The target is the OB-fold domain of an archaeal protein of the single-stranded DNA-binding (Ssb-like) type. The site is a surface of strands and adjoining loops, rich in aromatic residues and arginines. All structures and binding effects here are computational predictions, with no experimental measurement behind them.

Target sequence: MKASEVKPDMRRIELELTIVEMEEPRPYTRRDGREGRVATATGEDDSGRVKVSLWDADVDRVKVGSRIKITNGYSRMFRGEVHVSSGIYGKLEVLS

Starting design, a 64-residue minibinder: SKIKRIKIKLKDFQKFLSFYRRRKKKLLKNAGSKKARDQIEVLEMQFIHLTQNFINFLVDVLSQ

The binder's second helix lies along target residues Arg26, Tyr28, Trp55, Tyr74, Phe78 and Tyr89, while its first helix approaches target Thr29 and Arg31. Each mutant makes one change to the current lead, which is initially the starting design.

## Mutant 1: p.Asp38Ser

Binder Asp38, in the second helix, only grazes target Arg26. With serine there, the modelled interaction gets stronger, and the mutant becomes the current lead. Ser38 hydrogen-bonds to Arg26, including through the backbone, and binder Asp60 gains contact with target Tyr89. A small polar side chain probably allows a closer approach to the arginine.

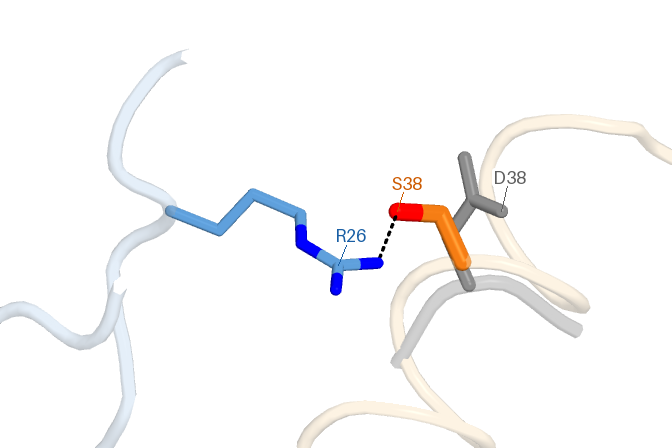
The p.Asp38Ser change beside target Arg26, with the old side chain in gray, the new one in orange and target residues in blue. Here and below, any dashes link polar atoms that lie close in one sampled model; the description keeps to bonds found in a majority of the models.

## Mutant 2: p.Met45Tyr

Binder Met45, midway along the second helix, rests against target Trp55 and Phe78. The tyrosine mutant scores about level with the current lead and is not kept. Tyr45 retains those partners, reaches target Val38, and hydrogen-bonds to target Thr40, Ser53 and His83. Losses elsewhere, including the salt bridge from binder Glu41 to target Arg79, may offset these gains.

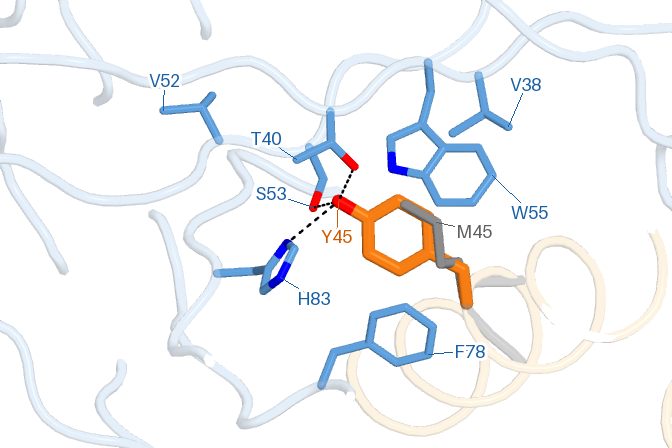
The p.Met45Tyr change among target Thr40, Ser53, Trp55, Phe78 and His83.

## Mutant 3: p.Val42Ala

Binder Val42 nestles against target Arg26, Tyr28 and Val38. On shortening it to alanine, the modelled interface deteriorates sharply, so valine stays. Ala42 hardly reaches these residues, and binder Ser38 loses its hydrogen bonds to Arg26. Valine's methyl groups appear to fill a space that alanine leaves open.

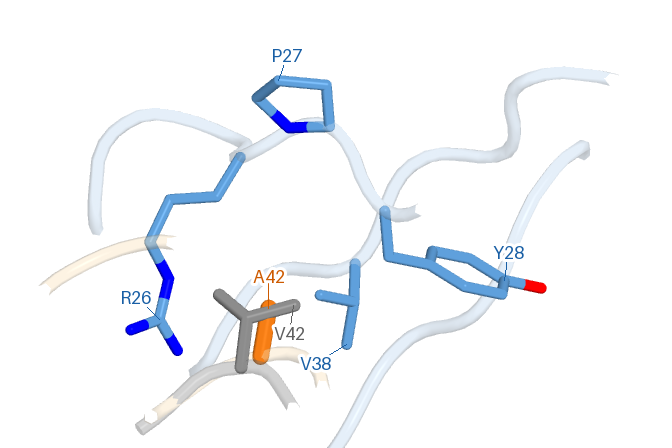
The p.Val42Ala change with target Arg26, Pro27, Tyr28 and Val38.

## Mutant 4: p.Leu50Arg

Binder Leu50, in the second helix, lies against target Arg31. The predicted effect of arginine is roughly neutral, and the current lead stands. Arg50 finds no stable partner, as might be expected beside another positive charge. Binder Lys15 and Phe19 pick up contacts with Arg31, which may compensate.

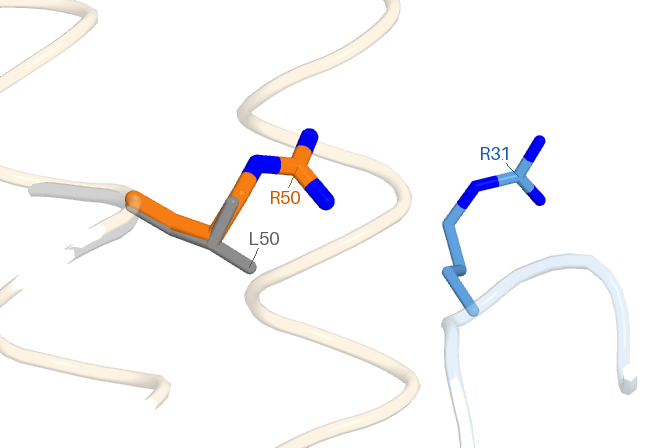
The p.Leu50Arg change near target Arg31.

## Mutant 5: p.Glu44Arg

Binder Glu44 touches target Phe78 and forms a salt bridge with target Arg79. Reversing its charge makes the modelled interaction weaker, and the change is dropped. Arg44 still meets Phe78, but the salt bridge is gone. Placing a positive group near Arg79 is the likely cost.

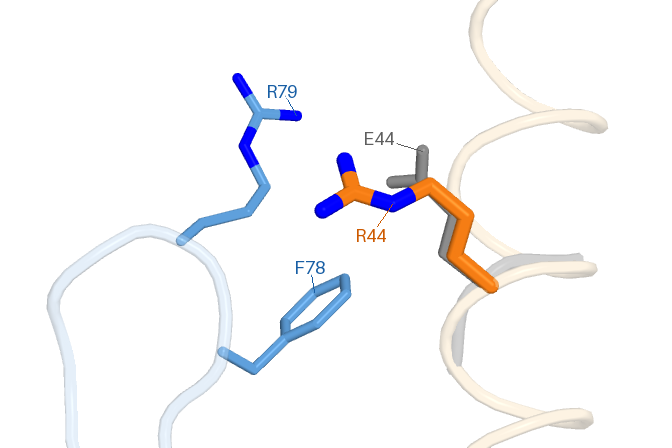
The p.Glu44Arg change beside target Phe78 and Arg79.

## Mutant 6: p.His49Tyr

Binder His49 sits against target Trp55 and hydrogen-bonds to it and to target Tyr74. The tyrosine mutant comes out ahead in the prediction and takes over as the current lead. Tyr49 gives up the hydrogen bonds but stays on Trp55 and extends to target Gly87. Covering this surface may matter more than the polar contacts that histidine offers.

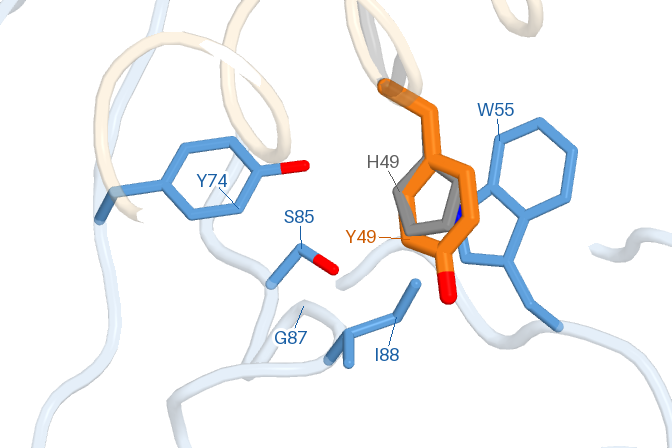
The p.His49Tyr change with target Trp55, Tyr74, Gly87 and Ile88.

## Mutant 7: p.Ser38Met

Binder Ser38 is hydrogen-bonded to target Arg26. With methionine in its place, the mutant scores below the current lead and is set aside. Met38 merely brushes Arg26, while binder Gln39 loses its hydrogen bond to the target Pro27 backbone and binder Glu41 its salt bridge to target Arg79. The longer, nonpolar side chain seems to unsettle the surrounding polar contacts.

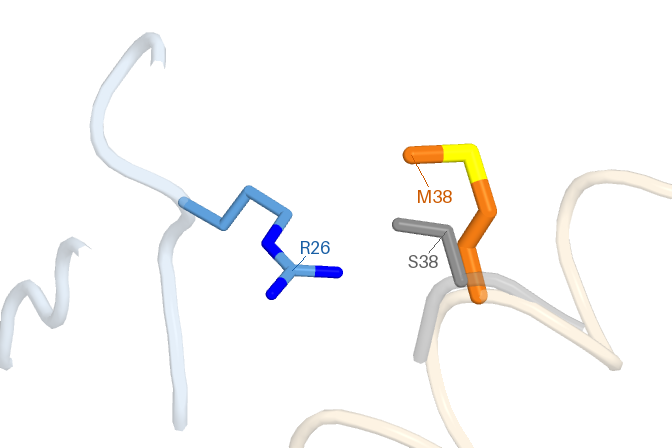
The p.Ser38Met change beside target Arg26.

## Mutant 8: p.Leu50Glu

Binder Leu50 offers only a nonpolar surface to target Arg31. When it becomes glutamate, the modelled interface improves, making this mutant the current lead. Glu50 preserves the packing and adds a salt bridge to Arg31. Charge complementarity is the likely explanation, since arginine at this position brings no gain. Elsewhere, binder Asp60 regains target Tyr89 and binder Tyr49 loses target Gly87.

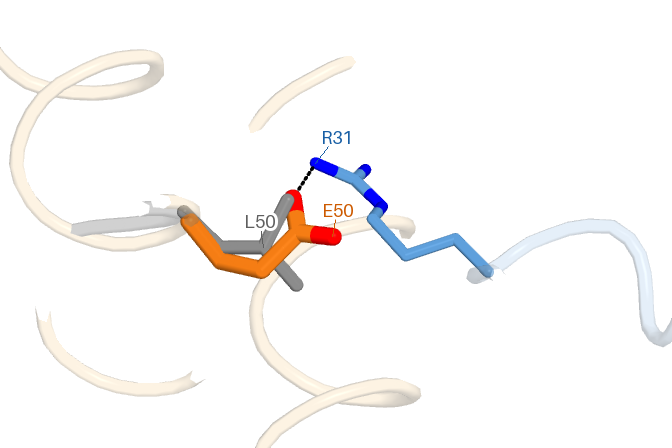
The p.Leu50Glu change beside target Arg31.

## Mutant 9: p.Thr51Glu

Binder Thr51, in the second helix, makes no lasting contact with the target. Glutamate leaves the modelled interaction essentially unchanged and is not adopted. Glu51 does form a salt bridge with target Arg76, which binder Gln52 also begins to touch. An ion pair at the edge of an interface may barely repay the cost of displacing water.

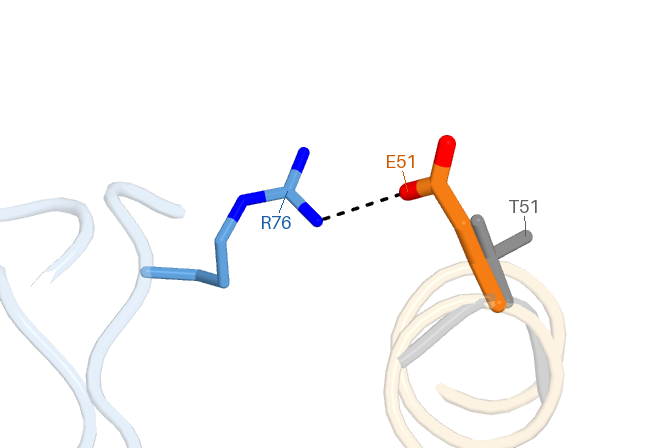
The p.Thr51Glu change near target Arg76.

## Mutant 10: p.Tyr49Ile

In the current lead, binder Tyr49 leans on target Trp55. The predicted effect of isoleucine is negative, and tyrosine is retained. Ile49 also touches Trp55, and binder Asp12 gains a salt bridge to target Arg31, so the contacts do not explain the decline. A short side chain branched near the backbone may fit the indole ring less well.

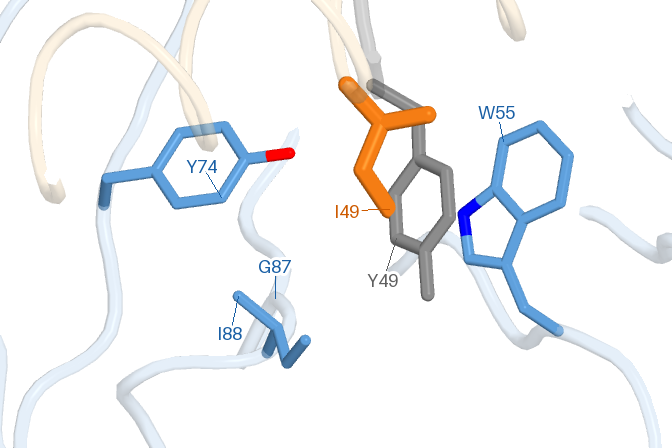
The p.Tyr49Ile change with target Trp55, Tyr74, Gly87 and Ile88.

## Mutant 11: p.Gln52Leu

Binder Gln52 lies over target Tyr74. The leucine mutant comes out behind in the prediction and goes no further. Leu52 keeps Tyr74 and adds contact with target Arg76, leaving no obvious loss to blame. This partly polar surroundings may simply suit an amide better than a hydrocarbon.

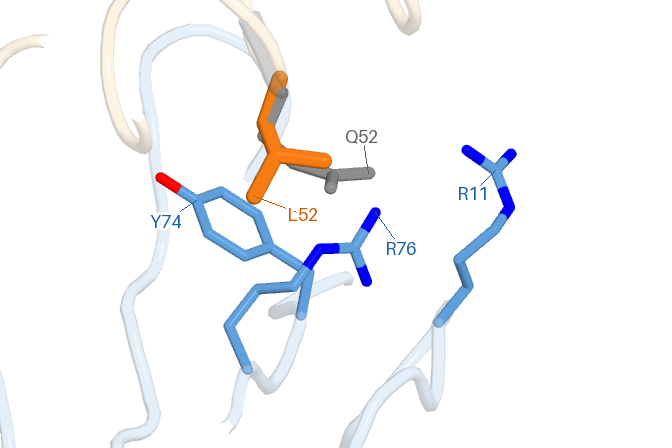
The p.Gln52Leu change among target Arg11, Tyr74 and Arg76.

## Mutant 12: p.Phe16Met

Binder Phe16, in the first helix, presses against target Arg31. With methionine, the design scores far below the current lead, which remains in place. The prediction yields no reliable binding arrangement, so new contacts cannot be assigned. The ring may provide a cation–π partner for the arginine, support the packing of the binder's own helices, or do both.

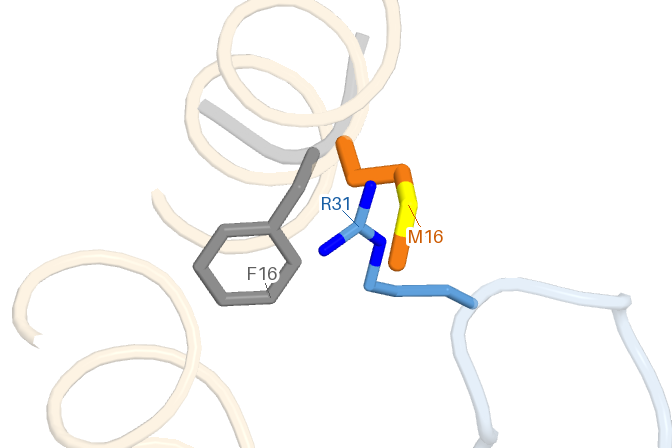
The p.Phe16Met change near target Arg31, with the mutant superimposed on the earlier design's pose.

## Mutant 13: p.Ile48Tyr

Binder Ile48 contacts both Arg76 and Phe78 on a target strand. The modelled interaction gets weaker with tyrosine, so the change is discarded. Tyr48 touches Arg76 but no longer Phe78. The compact isoleucine probably sits between the two in a way that a long, rigid ring cannot.

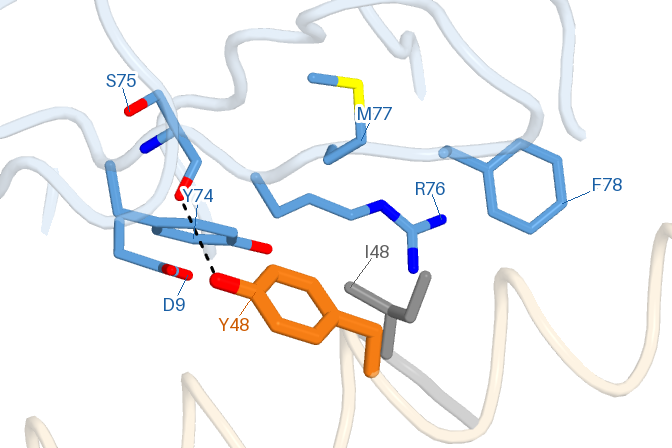
The p.Ile48Tyr change with target Tyr74, Arg76 and Phe78.

## Mutant 14: p.Met45Trp

Binder Met45 still rests on target Trp55 and Phe78. With tryptophan there, the modelled interface deteriorates, and methionine stays. Trp45 spreads further, onto target Val38, Ala39 and Thr40, and hydrogen-bonds to target Ser53. However, binder Glu41 and Glu44 lose Phe78, and binder Val42 loses target Val38. The bulky indole appears to make its contacts at its neighbours' expense.

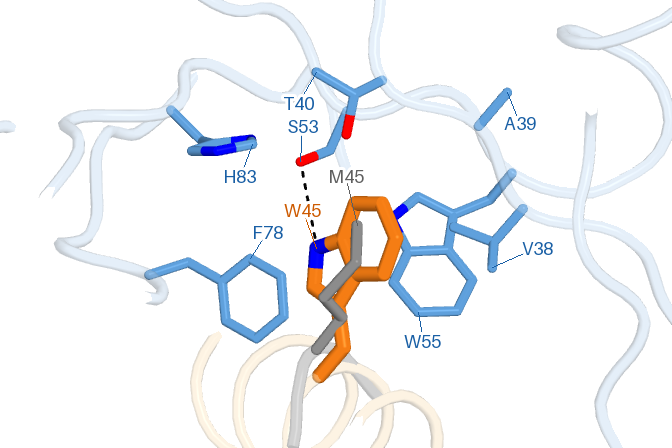
The p.Met45Trp change among target Val38, Thr40, Ser53, Trp55 and Phe78.

## Mutant 15: p.Tyr49Met

Methionine now replaces binder Tyr49, whose ring meets target Trp55. The mutant comes out about even in the prediction, and the current lead is unchanged. Met49 maintains the Trp55 contact. An aromatic ring therefore seems dispensable here, and a long, flexible side chain may follow the indole surface better than isoleucine does.

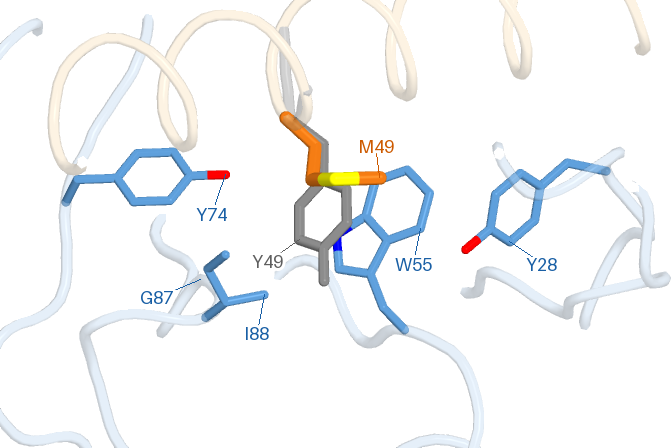
The p.Tyr49Met change with target Tyr28, Trp55, Tyr74 and Gly87.

## Mutant 16: p.Met45Gln

This change puts a polar residue of similar length in place of binder Met45, against target Trp55 and Phe78. The predicted effect is close to neutral, and the change is not carried forward. Gln45 keeps both aromatic partners and hydrogen-bonds to target Thr40 and Ser53. As with tyrosine, losses elsewhere may cancel the benefit: here binder Glu41 and Glu44 lose contact with Phe78.

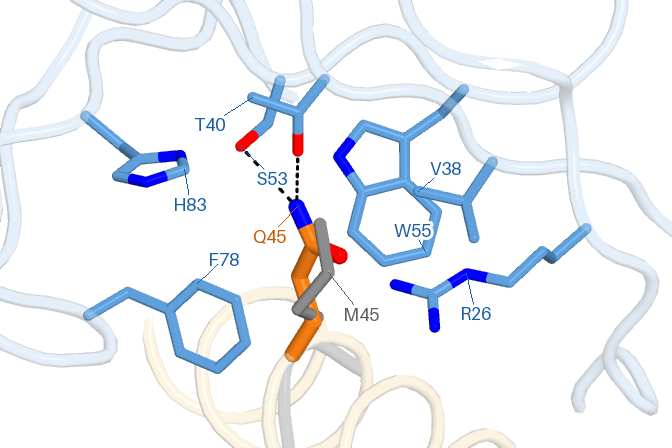
The p.Met45Gln change among target Thr40, Ser53, Trp55 and Phe78.

## Mutant 17: p.Val42Ala

Binder Val42, packed against target Arg26, Tyr28 and Val38, is again changed to alanine, now in a lead carrying Tyr49 and Glu50. The modelled interaction gets much weaker, and valine is kept. Ala42 only skims the site, and binder Gln39 loses its hydrogen bond to the target Pro27 backbone. The same result in two backgrounds suggests that valine's bulk anchors this part of the helix.

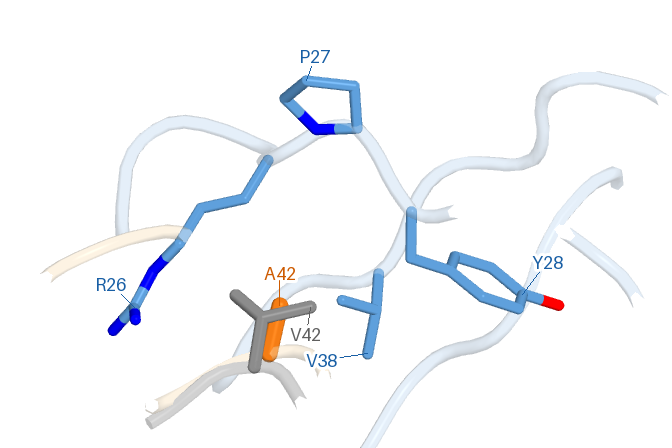
The p.Val42Ala change with target Arg26, Pro27, Tyr28 and Val38.

## Mutant 18: p.Phe16Glu

Binder Phe16, whose ring lies against target Arg31, becomes glutamate. The mutant comes out far behind in the prediction and is not retained. As with methionine, the model cannot place the binder with confidence. Although glutamate at binder position 50 pairs well with Arg31, an opposite charge apparently cannot replace the ring at position 16.

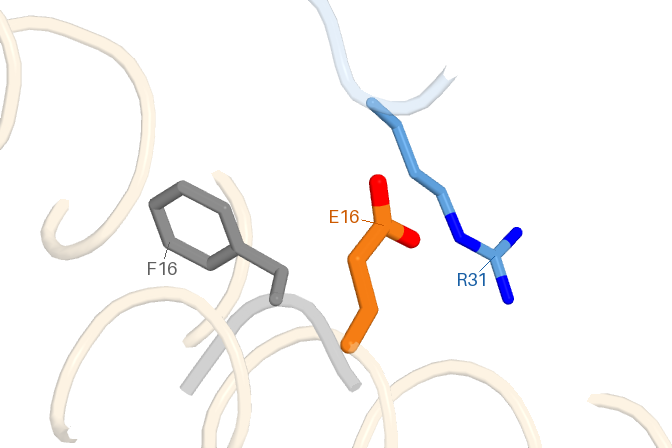
The p.Phe16Glu change near target Arg31.

## Final design

The best design overall is mutant 8, which combines p.Asp38Ser, p.His49Tyr and p.Leu50Glu. It scores far above the starting design in the prediction, and its interface is modelled with confidence.

Final sequence: SKIKRIKIKLKDFQKFLSFYRRRKKKLLKNAGSKKARSQIEVLEMQFIYETQNFINFLVDVLSQ

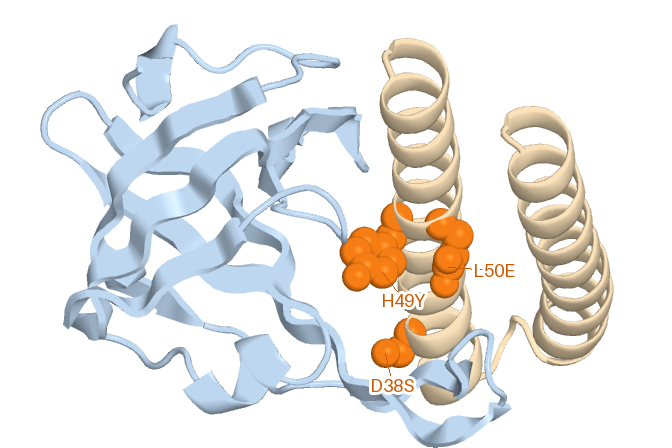
The final complex, with the target in pale blue, the binder in pale orange and side chains that differ from the start as orange spheres.

The predictions favor a binder that keeps Phe16 against target Arg31 and Val42 against target Arg26, Tyr28 and Val38, the positions where changes cost most. Along the target's aromatic surface, they favor a compact isoleucine at binder position 48 and tyrosine or methionine at 49. Binder position 45 accepts methionine, glutamine or tyrosine. Around the target's arginines, the preferred binder residues are a small, polar serine at 38, glutamate at 44 and 50, and glutamine at 52. Binder Glu41, Gln46, Asn53 and Phe57 also contact the target, but their preferences are untested.

The predictions argue against replacing the ring at binder position 16 or shrinking 42. They also disfavor methionine at 38, a positive charge at 44, tryptophan at 45, tyrosine at 48, isoleucine at 49 and leucine at 52. In these models, added contacts do not guarantee a gain, and the target is best served by side chains that fit their own site while leaving neighbouring contacts intact.